# Antibody Fv mutations at the interface with a Rho-binding antiterminator

Target, the Rho-binding antiterminator from Hymenobacteraceae: MSKAYKPIDPAFHSELEQLVAKRVGARLQFFTDIHEFITRFGTLKELVTRGEEEYLILSTGEEIRLDRIVRIDDKPAPGYDEEYFKCDIGR

Starting Fv, numbered sequentially along each chain: VH: EVQLVESGGGLVQPGGSLRLSCAASGFTFSTSFMHWVRQAPGKGLEWVASIFVYDNLTSYADSVKGRFTISADTSKNTAYLQMNSLRAEDTAVYYCARSYYDLPTFDFKSQLDYWGQGTLVTVSS VL: DIQMTQSPSSLSASVGDRVTITCRASQSIISNEFAWYQQKPGKAPKLLIYSAKKLQSGVPSRFSGSRSGTDFTLTISSLQPEDFATYYCQQLDHLGRYTFGQGTKVELK

Backbone model:
């Protein structure tokens, strides 16, 4: 069951707008709607609003809901710093 | 059938430069991912660089960042590795490899399913 | 950087033996972008297992892969003469970088 959309941090949104305006190519990591962790590559083409949800459109045509973005190149989205990835699954 | 053929290896002095080529056939090169992986004599595999040919997007291992440049020429179906400021620790067999990508479905498979034969680079005084 | 610690570094085995090789990731891995490769002397690596447990086309069914948390295992259920080789694990990490284990050499006892 996919989670309801949560608007992202406004500063992060502004960063995305700048990257899209510059047509930045990037490595992106995000979760799918079934919580699968995905790495993709592409140029950040467009931000699109669909109802209450907002999506990043890649040059490849793939659409990524903004609240599922984990990392763009070496910059983690808010809440996904290096400590997030160092979480010990076994504790 | 997918084929990858590396060329351009040889002996070079420290601080020198060399360009490797990887001629590709048997798949859609213009939307593929291409990689360079090296293996020092008697050692394991080390990833060097990758390129998403469609967008010309590159990534590099920290050990080569700033010295090596991966590129692609879709008119020749060829990937390149330009190696500058070479060091003795860059001595290795250099393999090119690919990852599957299908643009219409966004199906990216990160594994390196096809490899070339390798080309030897020796950096020595 | 995520490091892959592969064990053992070498092993000796006989034809027919069950062989198990393990890779441990230094950090939690959210994805299954993980593979196993076989390499014989003087040859390029050959893909065996992808997505942690999926068998590559043309690879014998005696090869299998599994995952438990950060531990990834390659198993050869009944070692054959052509399986004496060096084996490498590999992942695509959360930074989008490819990382290989150090390798495991499987030798005839």

All structures and effects described here come from computation, not measurement.

## VH T58H + VL S31W

VH T58H + VL S31W is expected to lower affinity for the target relative to the starting design, which remains the running best. VH T58, in CDR-H2, has no stable target contact, while VL S31, in CDR-L1, lies against target F37. The mutant cannot be placed reliably on the target. Tryptophan may be too bulky beside F37, though either mutation could be responsible.

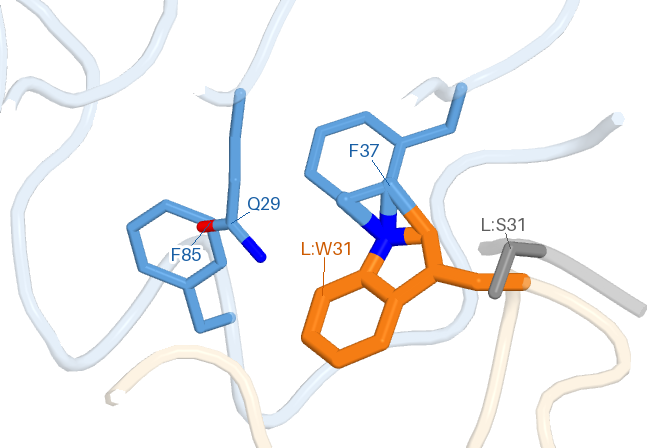
VL S31W with target Q29, F37 and F85, showing the old side chain in gray, the new one in orange and target residues in blue. In every panel, a dashed line is a polar contact in that particular model; the text goes by what most predictions agree on, which may be fewer bonds.

## VH F52Y + VL L95F

With VH F52Y + VL L95F, predicted binding is sharply down against the running best. VH F52, in CDR-H2, rests on target F41 and T60. VL L95, in CDR-L3, touches target R71 and hydrogen-bonds through its backbone to target R27. No dependable complex emerges; the added hydroxyl or the rigid new ring may fit these close contacts poorly.

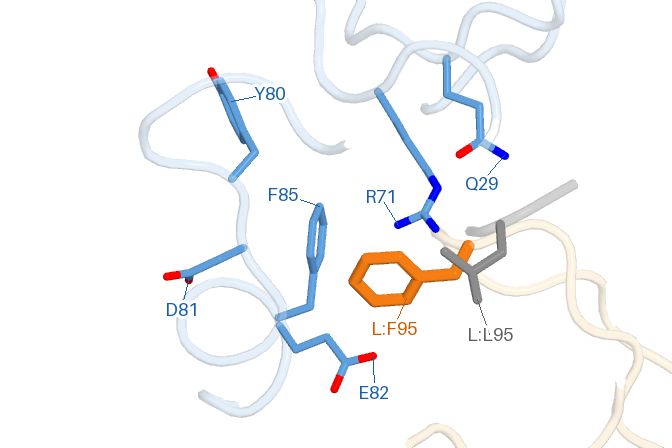
VL L95F near target Q29, R71, Y80 and F85.

## VH Q111A + VL I30V + VL L95I

The predicted effect of VH Q111A + VL I30V + VL L95I on binding is favorable, and this mutant becomes the running best. VH 111, in CDR-H3, has no lasting target contact before or after. VL I30 lies against target F31, F37 and F85, contacts that valine gives up. VL I95 only grazes target R27 and D74, without leucine's backbone hydrogen bond. These losses do not explain the gain, and no single mutation can be credited.

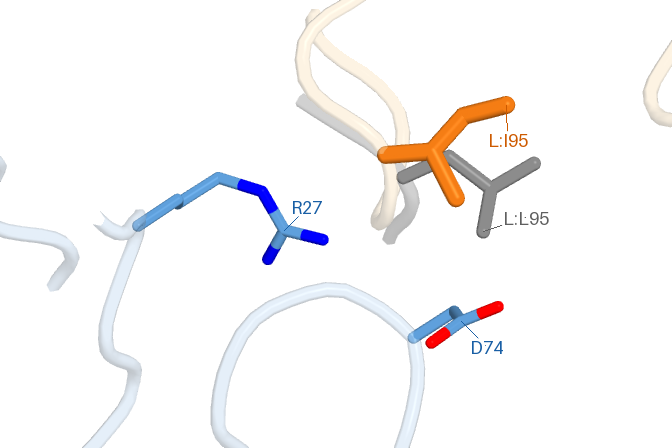
VL L95I with target R27 and D74, the old binder superposed on the new pose.

## VH L57V + VL I29Y + VL G96A

VH L57V + VL I29Y + VL G96A is expected to weaken binding, so the running best stands. In CDR-H2, the shorter VH V57 keeps target G25 but trades F41 for G42. In CDR-L1, VL I29 touches target F85, whereas tyrosine finds no stable partner. In CDR-L3, VL A96 firms up a marginal contact with target R27. Losing nonpolar contact with two phenylalanines plausibly outweighs that addition.

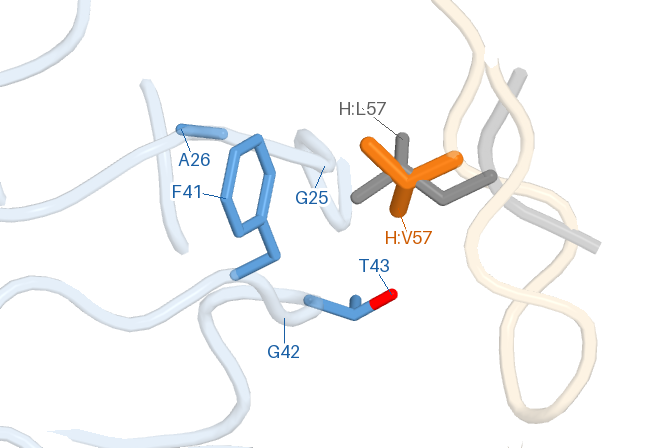
VH L57V with target G25, A26, F41, G42 and T43.

## VH F106D + VL S28H + VL I29R

For VH F106D + VL S28H + VL I29R, modelled binding falls far below the running best, and the mutant's placement is uncertain. VH F106, in CDR-H3, covers target R40, T60, G61 and E62, with a backbone hydrogen bond to R40. Aspartate could be repelled by E62. VL S28 only brushes target K86, but VL I29R puts a charge where a nonpolar side chain meets target F85. Either new charge may contribute.

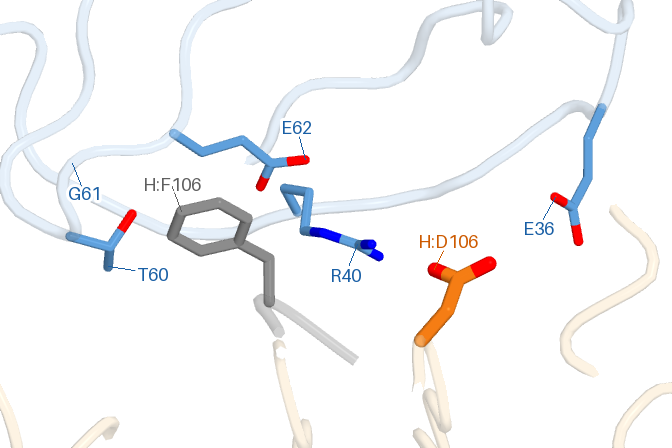
VH F106D with target R40, T60, G61 and E62, the mutant superposed on the earlier pose.

## VH D55V + VH Y101F

The predicted effect of VH D55V + VH Y101F is strongly unfavorable, with no reliable binding geometry. VH D55, in CDR-H2, hydrogen-bonds to target S59 and to both the side chain and backbone of target T43. Valine's side chain cannot make these bonds. Because VH Y101, in CDR-H3, hardly reaches target T60, loss of the aspartate is the likelier cause.

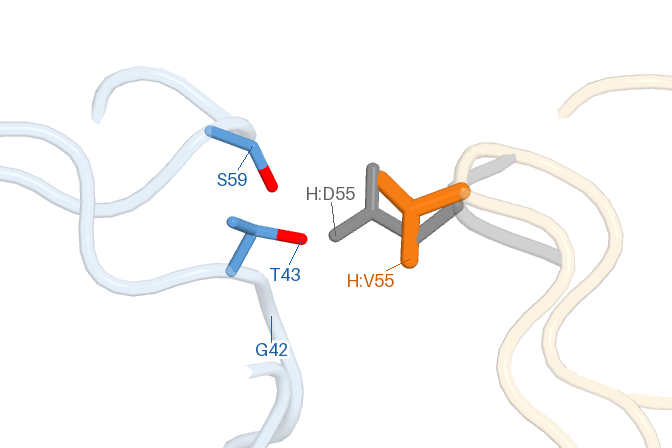
VH D55V with target G42, T43 and S59, the mutant superposed on the earlier pose.

## VH L57I + VH F106Y

VH L57I + VH F106Y is expected to leave affinity essentially intact, and neither mutation is kept. VH I57 retains target G25 and F41 and adds A26 and G42. VH Y106 preserves the backbone bond to target R40, packs less against that residue, and gains a hydrogen bond to the target G61 backbone. The pair appears tolerated, but its extra contacts bring no net benefit.

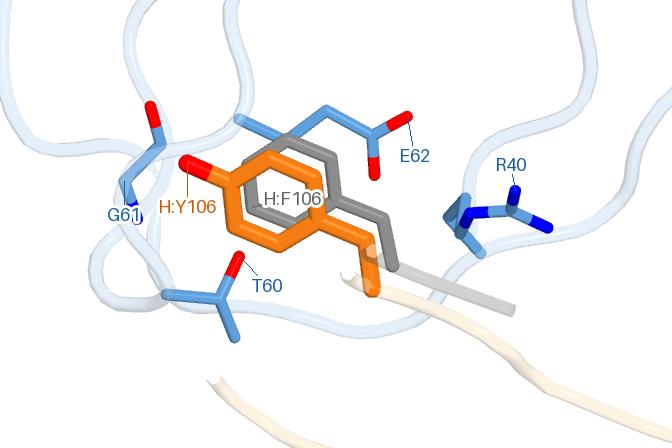
VH F106Y with target R40, T60, G61 and E62.

## VH L57K

With VH L57K alone, predicted binding drops steeply from the running best, and no trustworthy complex is obtained. Leucine here lies on target G25 and F41, in the target's strands. This surface offers a glycine and an aromatic ring, so it probably cannot compensate for stripping water from a charged lysine.

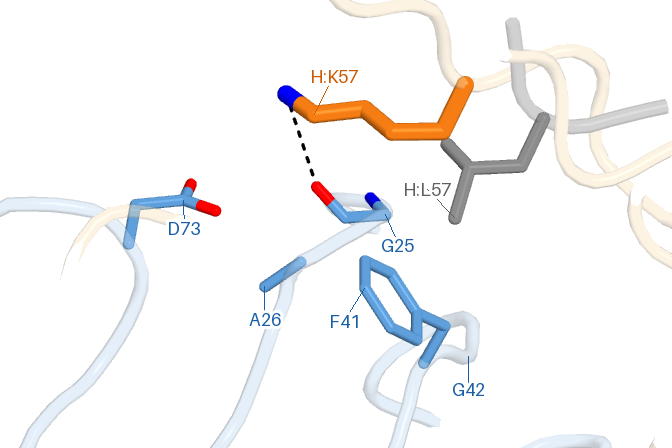
VH L57K near target G25, A26, F41, G42 and D73.

## VL I29P

The predicted effect of VL I29P is strongly favorable, making this mutant the running best. Isoleucine reaches only target F85, in a helix, whereas proline also meets F31 and F37 in the strands. Proline rings stack well against aromatic side chains, and the restricted backbone may hold CDR-L1 in a suitable shape. The gain comes despite lost contacts between VH F106 and target T60 and between VH F108 and target F41.

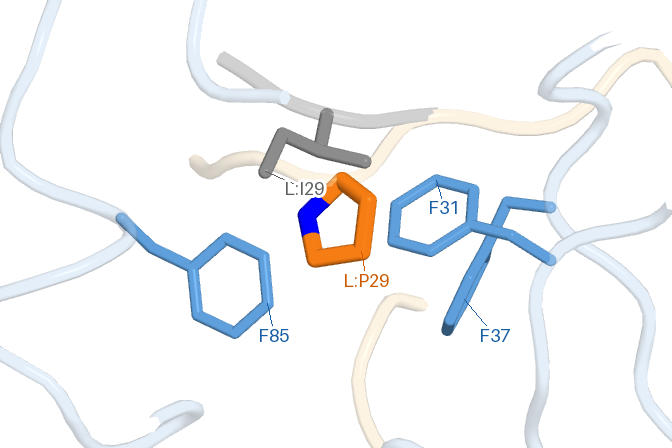
VL I29P with target F31, F37 and F85, the old binder superposed on the new pose.

## VH S59G

VH S59G is expected to reduce affinity and is not retained. This CDR-H2 serine makes only glancing contact with target F41, and glycine has no stable contact, while VH F106 regains target T60. Such small changes hardly account for the result. Glycine may instead loosen the binder's backbone near the interface.

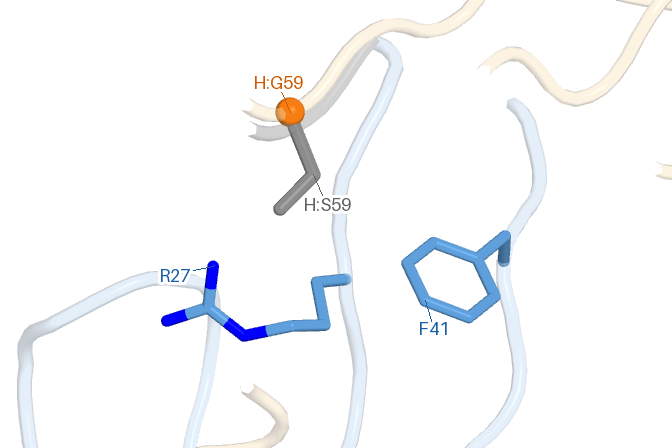
VH S59G with target R27 and F41.

## VH L103M + VL S28R

With VH L103M + VL S28R, predicted binding is up, and the mutant becomes the running best. In CDR-H3, methionine touches target T60 just as leucine does. VL S28 merely skims target F85 and G90, but arginine lies along Y84, F85 and C87. It hydrogen-bonds to the backbones of Y84 and K86 and adds a backbone-to-backbone bond with F85. Its long, donor-rich side chain suits the carbonyls around a helix end and probably supplies the gain, although it is not tested alone.

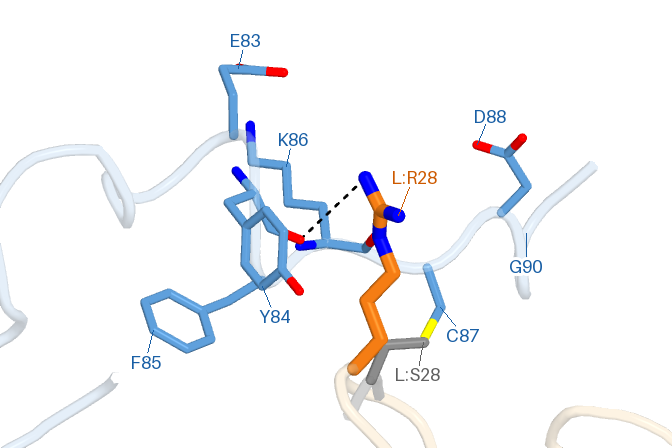
VL S28R with target Y84, F85, K86 and C87 and their neighbors.

## VH D55E + VH L57I + VH M103I

The predicted effect of VH D55E + VH L57I + VH M103I is unfavorable. VH E55 still hydrogen-bonds to target T43 and S59 but loses the T43 backbone. VH I57 adds target A26, and VH I103 keeps target T60. Elsewhere, VH K65 gains a salt bridge with target D74, while VH F52 leaves target T60 and VH Y54 leaves target S59. The longer glutamate may displace CDR-H2 from this target loop.

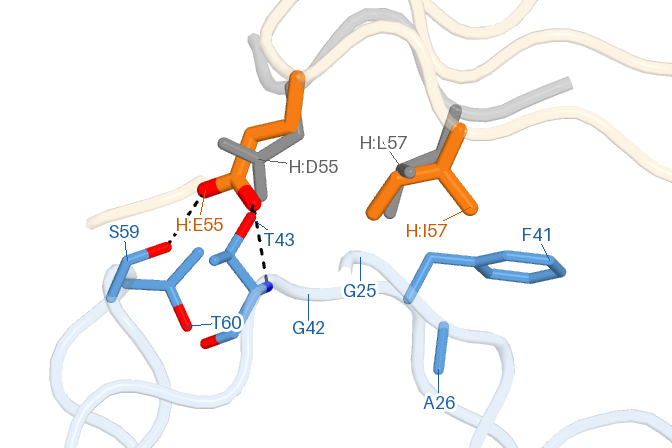
VH L57I and VH D55E with target G25, A26, F41, G42, T43, S59 and T60.

## VH F106Q

VH F106Q is expected to leave affinity about the same, and phenylalanine stays. Glutamine keeps contact with target E62 and hydrogen-bonds to the target G61 backbone, but the bond to target R40 disappears. VH F108 picks up target R40, VL E33 engages target I38 and T39, and VL H94 loses its bond to target Q29. These exchanges seem to balance, suggesting that VH 106 need not be aromatic.

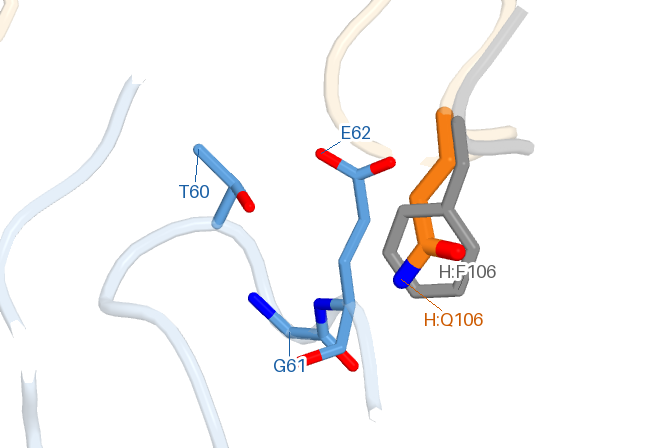
VH F106Q with target T60, G61 and E62.

## VH D55E + VL R28S + VL H94F

For VH D55E + VL R28S + VL H94F, modelled binding is far below the running best, with no well-defined complex. Three contact sites change together. Glutamate lengthens the side chain bonded to target T43 and S59, and serine removes the arginine's reach along target Y84 to C87. Phenylalanine replaces a CDR-L3 histidine that touches target F85 and bonds through its backbone to target Q29. Their separate costs are unresolved.

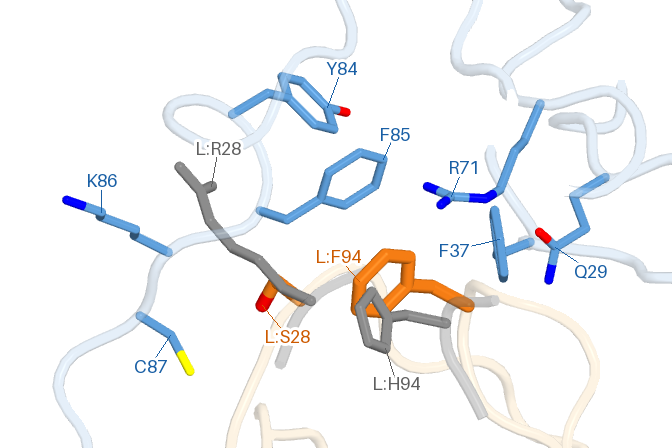
VL H94F and VL R28S with target Q29, F37, R71 and Y84 to C87.

## VL S31K + VL L92N + VL G96W

The predicted effect of VL S31K + VL L92N + VL G96W is strongly unfavorable, and the mutant cannot be positioned with confidence. VL S31 hydrogen-bonds to the target F37 backbone, VL L92 rests on target T39, and VL G96 sits just within reach of target R27, Q29, T39 and F41. Lysine and tryptophan may crowd these spaces, while asparagine makes a nonpolar contact polar.

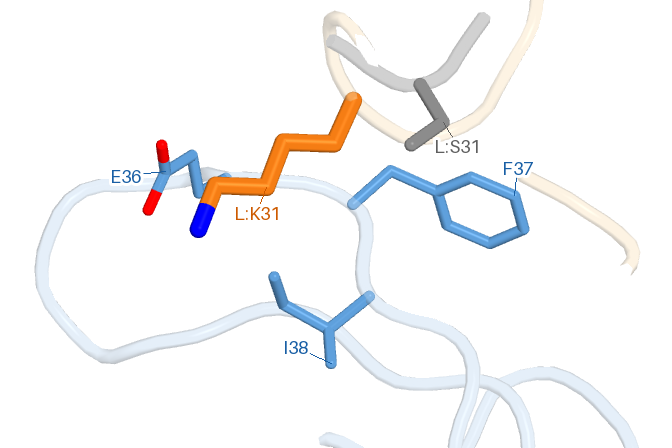
VL S31K with target E36, F37 and I38, the mutant superposed on the earlier pose.

## The final design and the target's preferences

The best design overall carries VH L103M + VH Q111A + VL S28R + VL I29P + VL I30V + VL L95I. It is predicted to bind far better than the starting Fv, with a confidently modelled interface.

Final Fv: VH: EVQLVESGGGLVQPGGSLRLSCAASGFTFSTSFMHWVRQAPGKGLEWVASIFVYDNLTSYADSVKGRFTISADTSKNTAYLQMNSLRAEDTAVYYCARSYYDMPTFDFKSALDYWGQGTLVTVSS VL: DIQMTQSPSSLSASVGDRVTITCRASQRPVSNEFAWYQQKPGKAPKLLIYSAKKLQSGVPSRFSGSRSGTDFTLTISSLQPEDFATYYCQQLDHIGRYTFGQGTKVELK

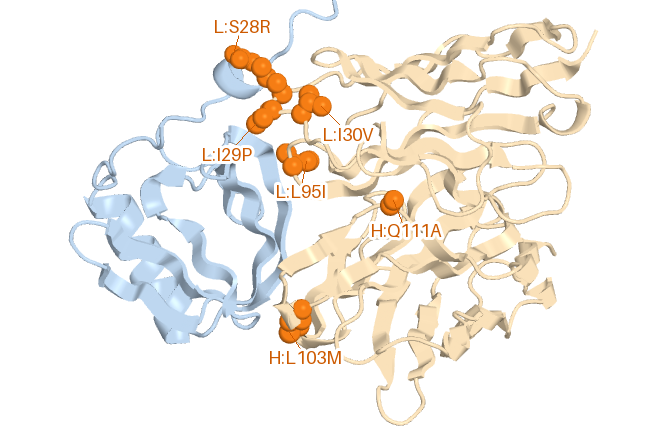
The final complex, with the target in pale blue, the binder in pale orange and side chains that differ from the start as orange spheres.

On VL, the predictions favor proline at 29, nestled among target F31, F37, Y84 and F85; this is the clearest single gain. They also support arginine at 28, bonded to the backbone around target Y84 to K86. CDR-L3 contributes backbone hydrogen bonds from VL D93 and H94 to target Q29 and from VL I95 to target R27, while VL L92 rests on target T39.

On VH, they favor nonpolar cover for target F41 from F33, F52 and L57, with M103 against target T60 and the short acidic D55 bonded to target T43 and S59. VH 106 is more permissive, accepting phenylalanine, glutamine and apparently tyrosine.

The predictions argue most directly against lysine at VH 57 and glycine at VH 59. Less certainly, because these mutations occur only in combinations, they disfavor replacing VH D55, adding a hydroxyl at VH 52, placing an acid at VH 106, or introducing bulkier residues at VL 29, 31, 95 and 96.